Single swaps in a nanobody against a phage tail assembly chaperone-like protein

Target, a phage tail assembly chaperone-like domain-containing protein (possibly just one domain of it): MARYKTVATPDGQTNVEIVGDELAALEASEAAYEAGRVDRAMAVMRDQRNKKLAECDWWSCSDSPTMTDEQTTYRQALRDLPATVPTPPVDDIDAMENWPTWPDKP

Starting nanobody: QVQLVESGGGLVQAGGSLRLSCAASGFTLSRYGMAWYRQAPGKEREWVAAINSSGSTTRYADSVKGRFTISRDNAKNTVYLQMNSLKPEDTAVYYCNVEVEDSYGDFRYYWGQGTQVTVSA

The site took in the target's helical residues Met42, Arg46, Arg49, Asn50, Leu53, Gln76, Arg79, Asp80, Pro82, Ala83 and Thr84, and its loop residues Val85, Pro86 and Thr87. Numbering ran sequentially along each chain, without an antibody scheme. All structures and outcomes here came from computation, and no affinity was measured. Each variant was compared with the current lead, at first the starting nanobody, which could not be placed reliably on the target.

The first variant changed phenylalanine 107 to threonine in CDR3. With no dependable starting pose, the phenylalanine had no known contacts. The swap was predicted to impair binding. This variant could not be placed reliably either, so no contacts explained the difference.

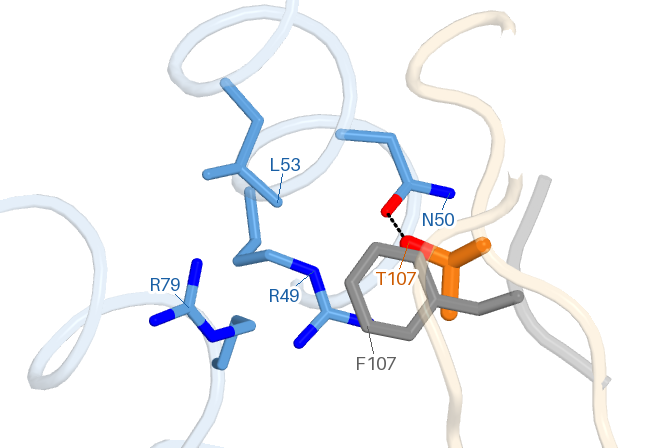
Phenylalanine 107 to threonine, with the old side chain in gray, the new one in orange, and target Arg49, Asn50, Leu53 and Arg79 in blue. In every panel, a dashed line is a polar contact in that particular model; the text follows the consensus of the predictions, so the two can differ.

Again from the starting sequence, a variant changed phenylalanine 107 to leucine. The modelled interaction got far stronger, and this became the current lead. A defined pose appeared, with Leu107 resting against the target's Arg49, Leu53 and Arg79. Leucine probably suited a greasy patch made by the target's leucine and the hydrocarbon stems of its arginines, where a rigid ring may have been awkward and threonine too small and polar.

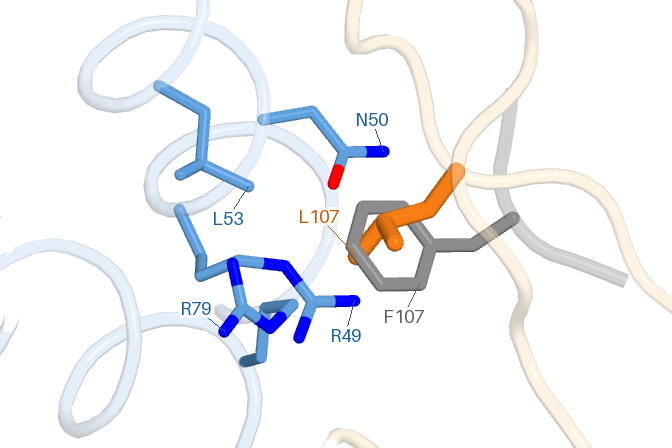
Phenylalanine 107 to leucine, with target Arg49, Asn50, Leu53 and Arg79.

Glutamate 101 to lysine altered a CDR3 residue that formed salt bridges with the target's Arg75 and Arg79 and lay against the latter. Predicted affinity was much lower. The complex no longer had a dependable pose, most likely because a positive charge now faced the arginines that the glutamate had attracted.

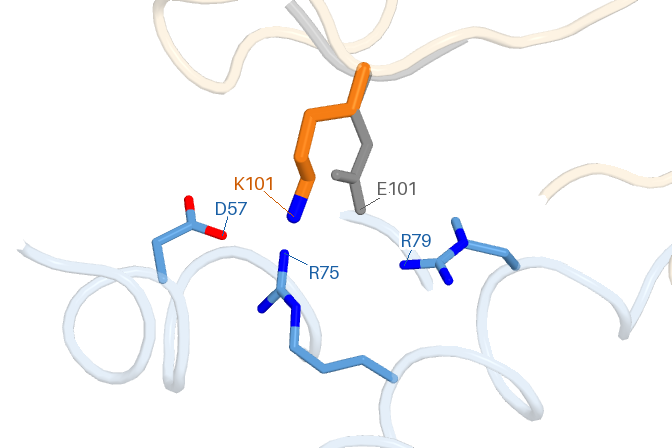
Glutamate 101 to lysine, laid onto the lead's pose, with target Asp57, Arg75 and Arg79.

In CDR2, arginine 59 to leucine replaced a side chain that hydrogen-bonded to the backbone of the target's Pro82 and Val85 and touched its Ala83. The modelled interaction got far weaker, and the nanobody's placement became uncertain. Leucine is shorter and cannot donate hydrogen bonds through its side chain, so it presumably left those backbone carbonyls without a partner.

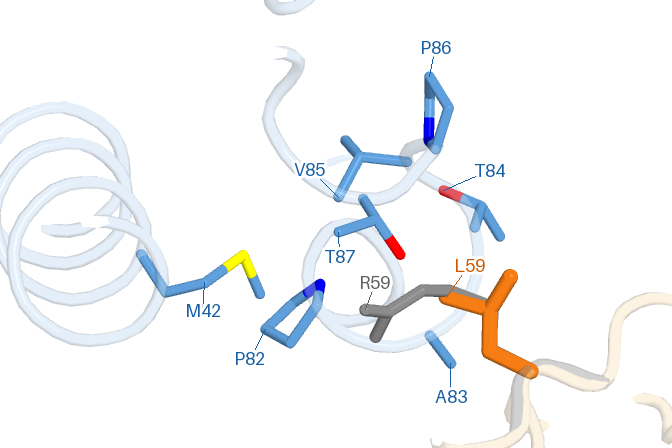
Arginine 59 to leucine, laid onto the lead's pose, with target Met42 and Pro82 through Thr87.

Glutamate 99 to aspartate shortened a CDR3 residue that made salt bridges with the target's Arg46 and Arg49. This was predicted to impair binding severely. No reliable pose remained, although the charge was unchanged. The likely lesson was reach: one methylene fewer may have held the carboxylate too far from the arginines.

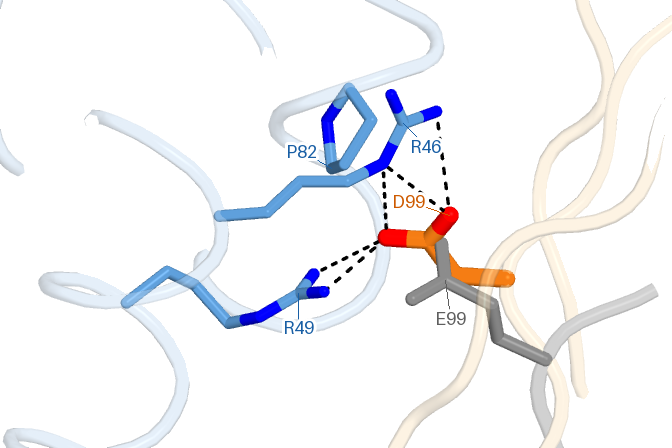
Glutamate 99 to aspartate, with target Arg46, Arg49 and Pro82.

Serine 53 to aspartate came next, in CDR2. The serine hydrogen-bonded to the target's Gln76 and Asp80, and its backbone also bonded to Asp80. Predicted affinity fell sharply, and the model could not settle on a pose. A carboxylate here would probably have repelled Asp80 while also removing the hydroxyl that could donate a hydrogen bond to it.

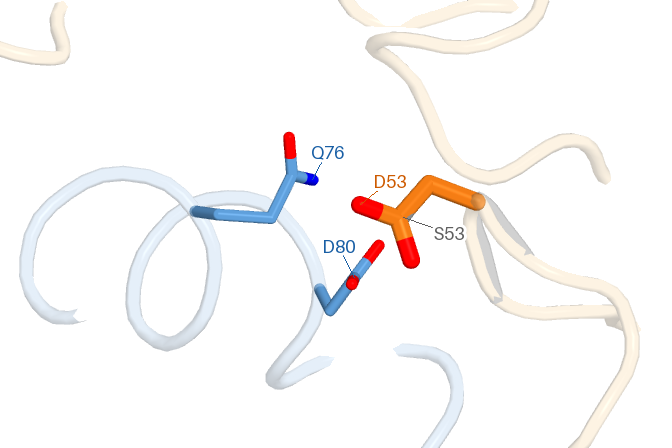
Serine 53 to aspartate, laid onto the lead's pose, with target Gln76 and Asp80.

In CDR1, arginine 31 to asparagine changed a residue whose backbone hydrogen-bonded to the target's Gln76 and Arg79, and whose positive charge lay close to that of Arg79. The modelled interaction was essentially unchanged, so the lead stayed. Asn31 kept the backbone bonds and removed the like-charge pairing, while the nanobody's Arg59 gained contact with the target's Val85. The backbone seemed to be what mattered here.

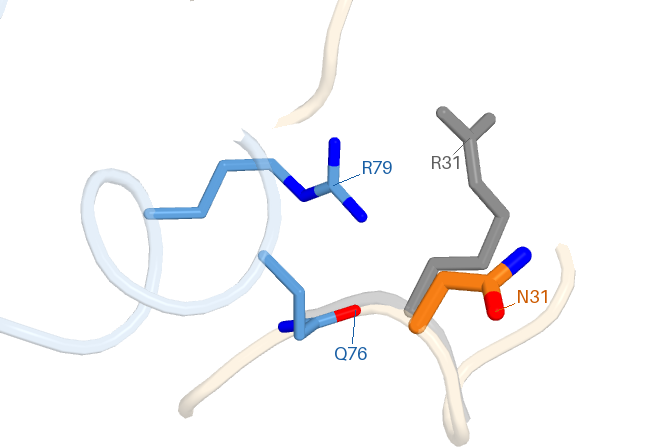
Arginine 31 to asparagine, with target Gln76 and Arg79.

Arginine 31 to lysine started from those same backbone bonds and the same nearby charge. Predicted affinity was about level with the lead's, and the swap was not kept. Lys31 preserved the bonds to the target's Gln76 and Arg79 without the close approach of like charges, and the nanobody's Arg59 now touched the target's Thr84. Any repulsion from Arg31 had apparently cost little.

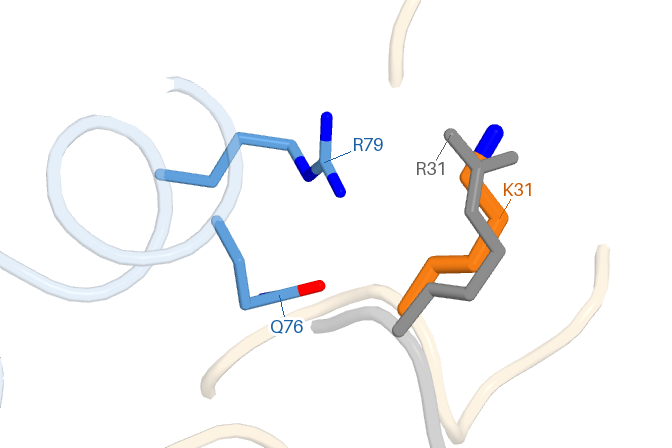
Arginine 31 to lysine, with target Gln76 and Arg79.

Leucine 107 to isoleucine reshaped the side chain lying against the target's Arg49, Leu53 and Arg79. The modelled interaction got weaker. Ile107 still met Leu53 and picked up Asn50, but left both arginines. Elsewhere, the nanobody's Glu99 and Tyr109 settled against the target's Arg46, its Glu101 lost close contact with the target's Arg79, and its Asp106 moved away from the target's like-charged Asp57. As the two side chains are isomers, branching nearer the backbone probably made the poorer fit.

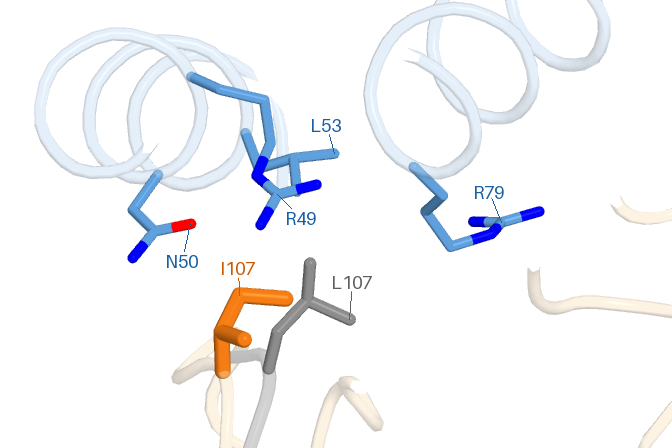
Leucine 107 to isoleucine, with target Arg49, Asn50, Leu53 and Arg79.

Glutamate 99 to tyrosine put an aromatic ring in place of the acid bridging the target's Arg46 and Arg49. Predicted affinity was far lower, and the pose became unreliable. Tyrosine can stack with arginine, but it is bulky and uncharged. Together with the aspartate result, this suggested that the position needed both glutamate's charge and its length.

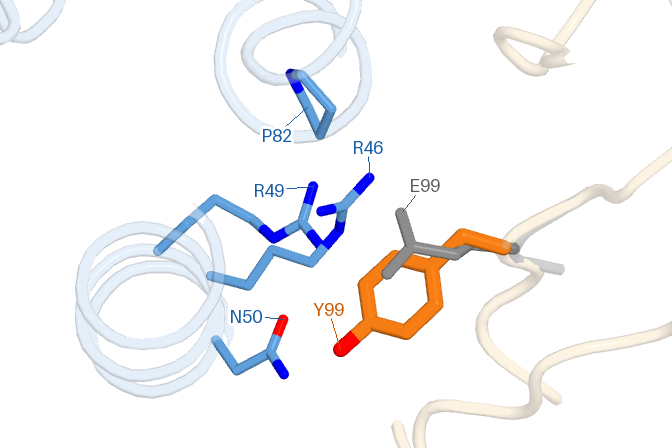
Glutamate 99 to tyrosine, laid onto the lead's pose, with target Arg46, Arg49, Asn50 and Pro82.

Asparagine 52 to isoleucine changed a CDR2 residue nestled against the target's Asp80 and Thr84. The swap was predicted to impair binding greatly. A defined pose survived, with Ile52 touching Asp80 and Ala83 but no longer Thr84. The nanobody's Thr57 also lost the target's Thr84, and its Leu107 lost Arg79, while its Tyr109 gained close contact with Arg46. A branched, nonpolar group beside the target's aspartate may have been a poor neighbour and shifted the fit more widely.

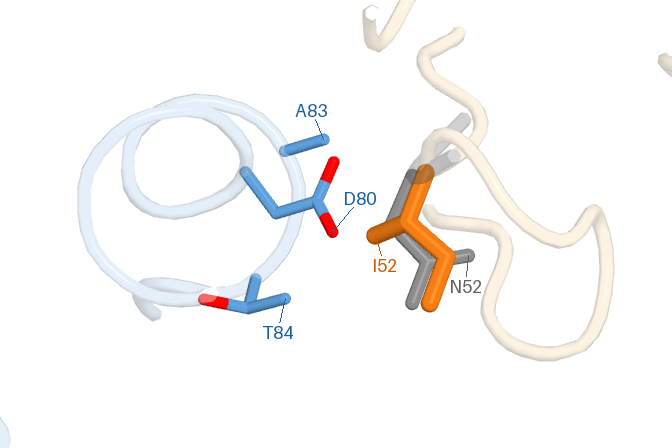
Asparagine 52 to isoleucine, with target Asp80, Ala83 and Thr84.

Serine 53 to histidine enlarged the residue that hydrogen-bonded to the target's Gln76 and Asp80. The modelled interaction got stronger, and the variant, carrying Leu107 and His53, became the current lead. His53 retained the serine's side-chain and backbone hydrogen bonds and also pressed against both target residues. The imidazole ring probably helped by adding contact surface while still acting as a hydrogen-bond donor.

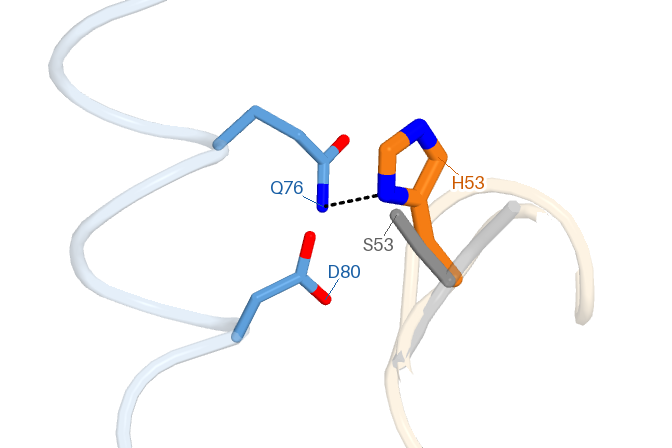
Serine 53 to histidine, with target Gln76 and Asp80.

On that background, leucine 107 to asparagine placed an amide where the leucine met the target's Arg49, Leu53 and Arg79. Predicted affinity dropped steeply, and no trustworthy pose was found. Asparagine is roughly leucine's shape but polar, which suggested that the patch needed a hydrophobic partner as well as a matching outline.

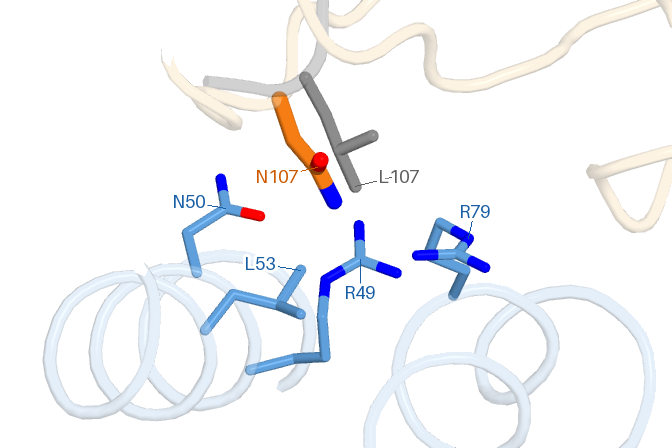
Leucine 107 to asparagine, with target Arg49, Asn50, Leu53 and Arg79.

Tyrosine 109 to histidine altered a CDR3 residue that hydrogen-bonded to the target's Arg46. This was predicted to improve binding, and His109 joined Leu107 and His53 in the current lead. The histidine lay against Arg46 without the hydrogen bond, and the nanobody's Glu99 also gained close contact with that arginine. Its Glu101 lost the salt bridge to the target's Arg75 and the close contact with Arg79, and its Asp106 drew away from the target's Asp57. The smaller ring may have allowed a snugger fit around Arg46, though these mixed changes left the cause uncertain.

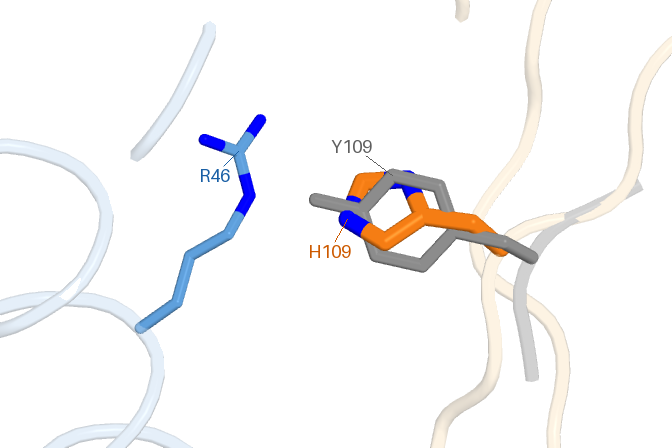
Tyrosine 109 to histidine, with target Arg46.

Leucine 107 to glycine removed a side chain that, in this lead, rested on the target's Arg49 and Leu53. The modelled interaction got much weaker, and the nanobody lost its defined placement. Glycine presumably left the hydrophobic patch uncovered, and it may also have loosened CDR3.

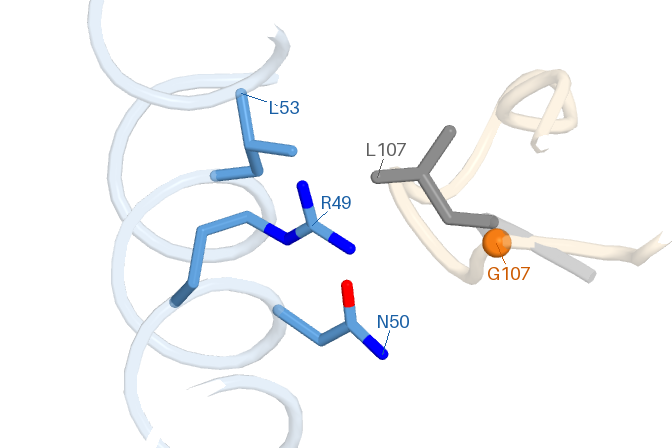
Leucine 107 to glycine, with target Arg49, Asn50 and Leu53.

Arginine 31 to asparagine was tried on this newer lead, where the arginine's contacts were its backbone hydrogen bonds to the target's Gln76 and Arg79. Predicted affinity hardly moved, and Arg31 stayed. Asn31 made the same bonds, again suggesting that the side chain contributed little.

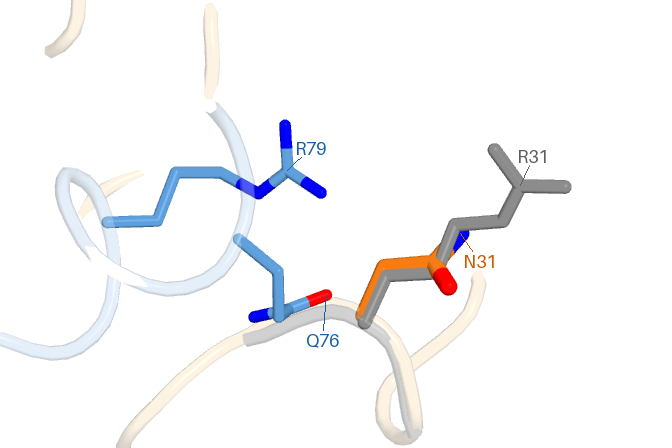
Arginine 31 to asparagine in the newer lead, with target Gln76 and Arg79.

Arginine 59 to lysine changed a residue that now hydrogen-bonded to the target's Thr87 as well as to the backbone of Pro82 and Val85, and still touched Ala83. The swap was predicted to leave binding about the same, and was not carried forward. Lys59 kept the bonds to the target's backbone but lost Ala83 and Thr87. Set beside the leucine result, this pointed to a long, positive donor reaching those carbonyls as the main requirement.

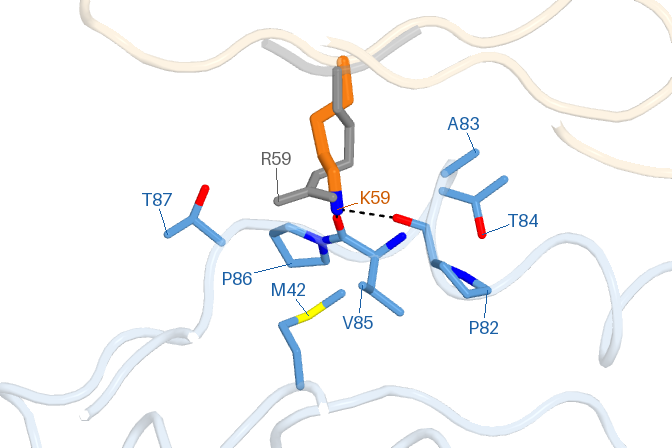
Arginine 59 to lysine, with target Met42 and Pro82 through Thr87.

Histidine 53 to tyrosine replaced a ring that lay against the target's Gln76 and Asp80 and bonded to Asp80 through both side chain and backbone. Predicted affinity was lower. Tyr53 kept the surface contacts and the backbone bond but lost the side-chain hydrogen bond. Its hydroxyl probably sat too far out to serve Asp80, so a ring alone did not seem to be enough.

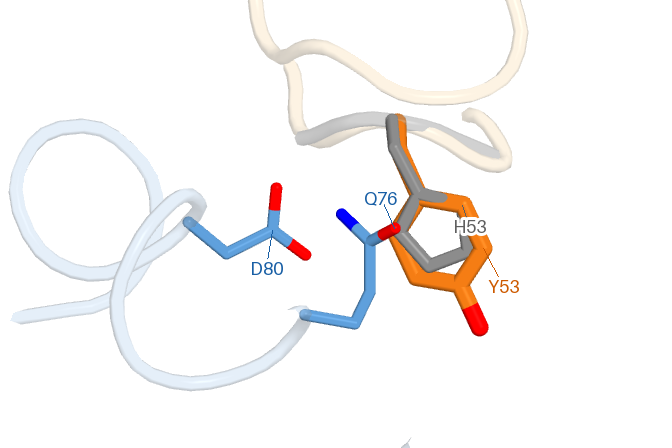
Histidine 53 to tyrosine, with target Gln76 and Asp80.

Alanine 50 to tryptophan enlarged a CDR2 residue that touched the target's Ala83. The modelled interaction got far weaker, and no dependable pose emerged. Where two alanines had met, there was probably no room for an indole ring, which would have pushed the surfaces apart.

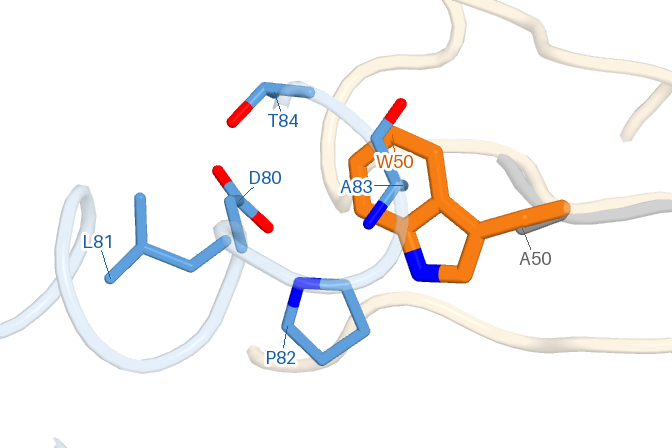
Alanine 50 to tryptophan, laid onto the lead's pose, with target Asp80 through Thr84.

The best design overall combined phenylalanine 107 to leucine, serine 53 to histidine and tyrosine 109 to histidine. Its predicted affinity was far higher than the starting nanobody's, and its interface was modelled with confidence.

Final nanobody: QVQLVESGGGLVQAGGSLRLSCAASGFTLSRYGMAWYRQAPGKEREWVAAINHSGSTTRYADSVKGRFTISRDNAKNTVYLQMNSLKPEDTAVYYCNVEVEDSYGDLRHYWGQGTQVTVSA

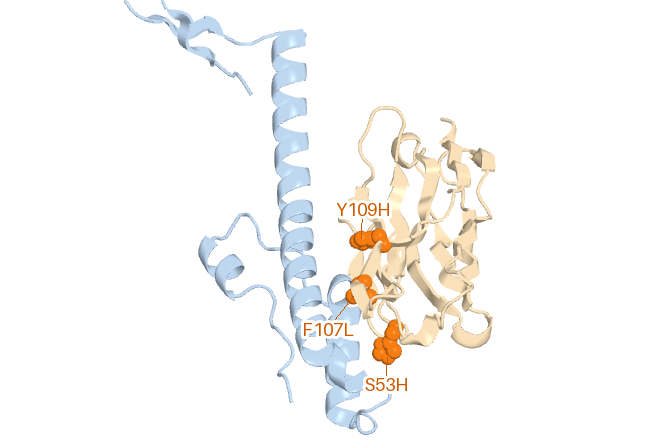
The whole final complex, with the target in pale blue, the nanobody in pale orange, and the side chains that differ from the start as orange spheres.

Against the target's arginine-rich side, the predictions favored a hydrophobic side chain of leucine's shape at nanobody position 107, covering Arg49 and Leu53. They favored glutamate at 99, long enough to bridge Arg46 and Arg49, histidine over tyrosine at 109 beside Arg46, and glutamate over lysine at 101.

Along the target's stretch from Gln76 to Thr87, they favored histidine at nanobody position 53, able both to lie against Asp80 and to hydrogen-bond to it, with asparagine at 52 and a small residue at 50 facing Ala83. Position 59 did well with arginine or lysine reaching the backbone of the target's Pro82 and Val85. Position 31 bonded through its own backbone and accepted arginine, lysine or asparagine, while the nanobody's Tyr32 and Thr57, never varied, touched the target's Arg79 and Thr84, respectively.

The predictions argued against a like charge facing the target's Asp80 or its Arg75 and Arg79, a shorter or uncharged residue at nanobody position 99, nonpolar replacements at 52 and 59, and bulk at 50. At 107, they disfavored anything polar, tiny, aromatic or branched close to the backbone.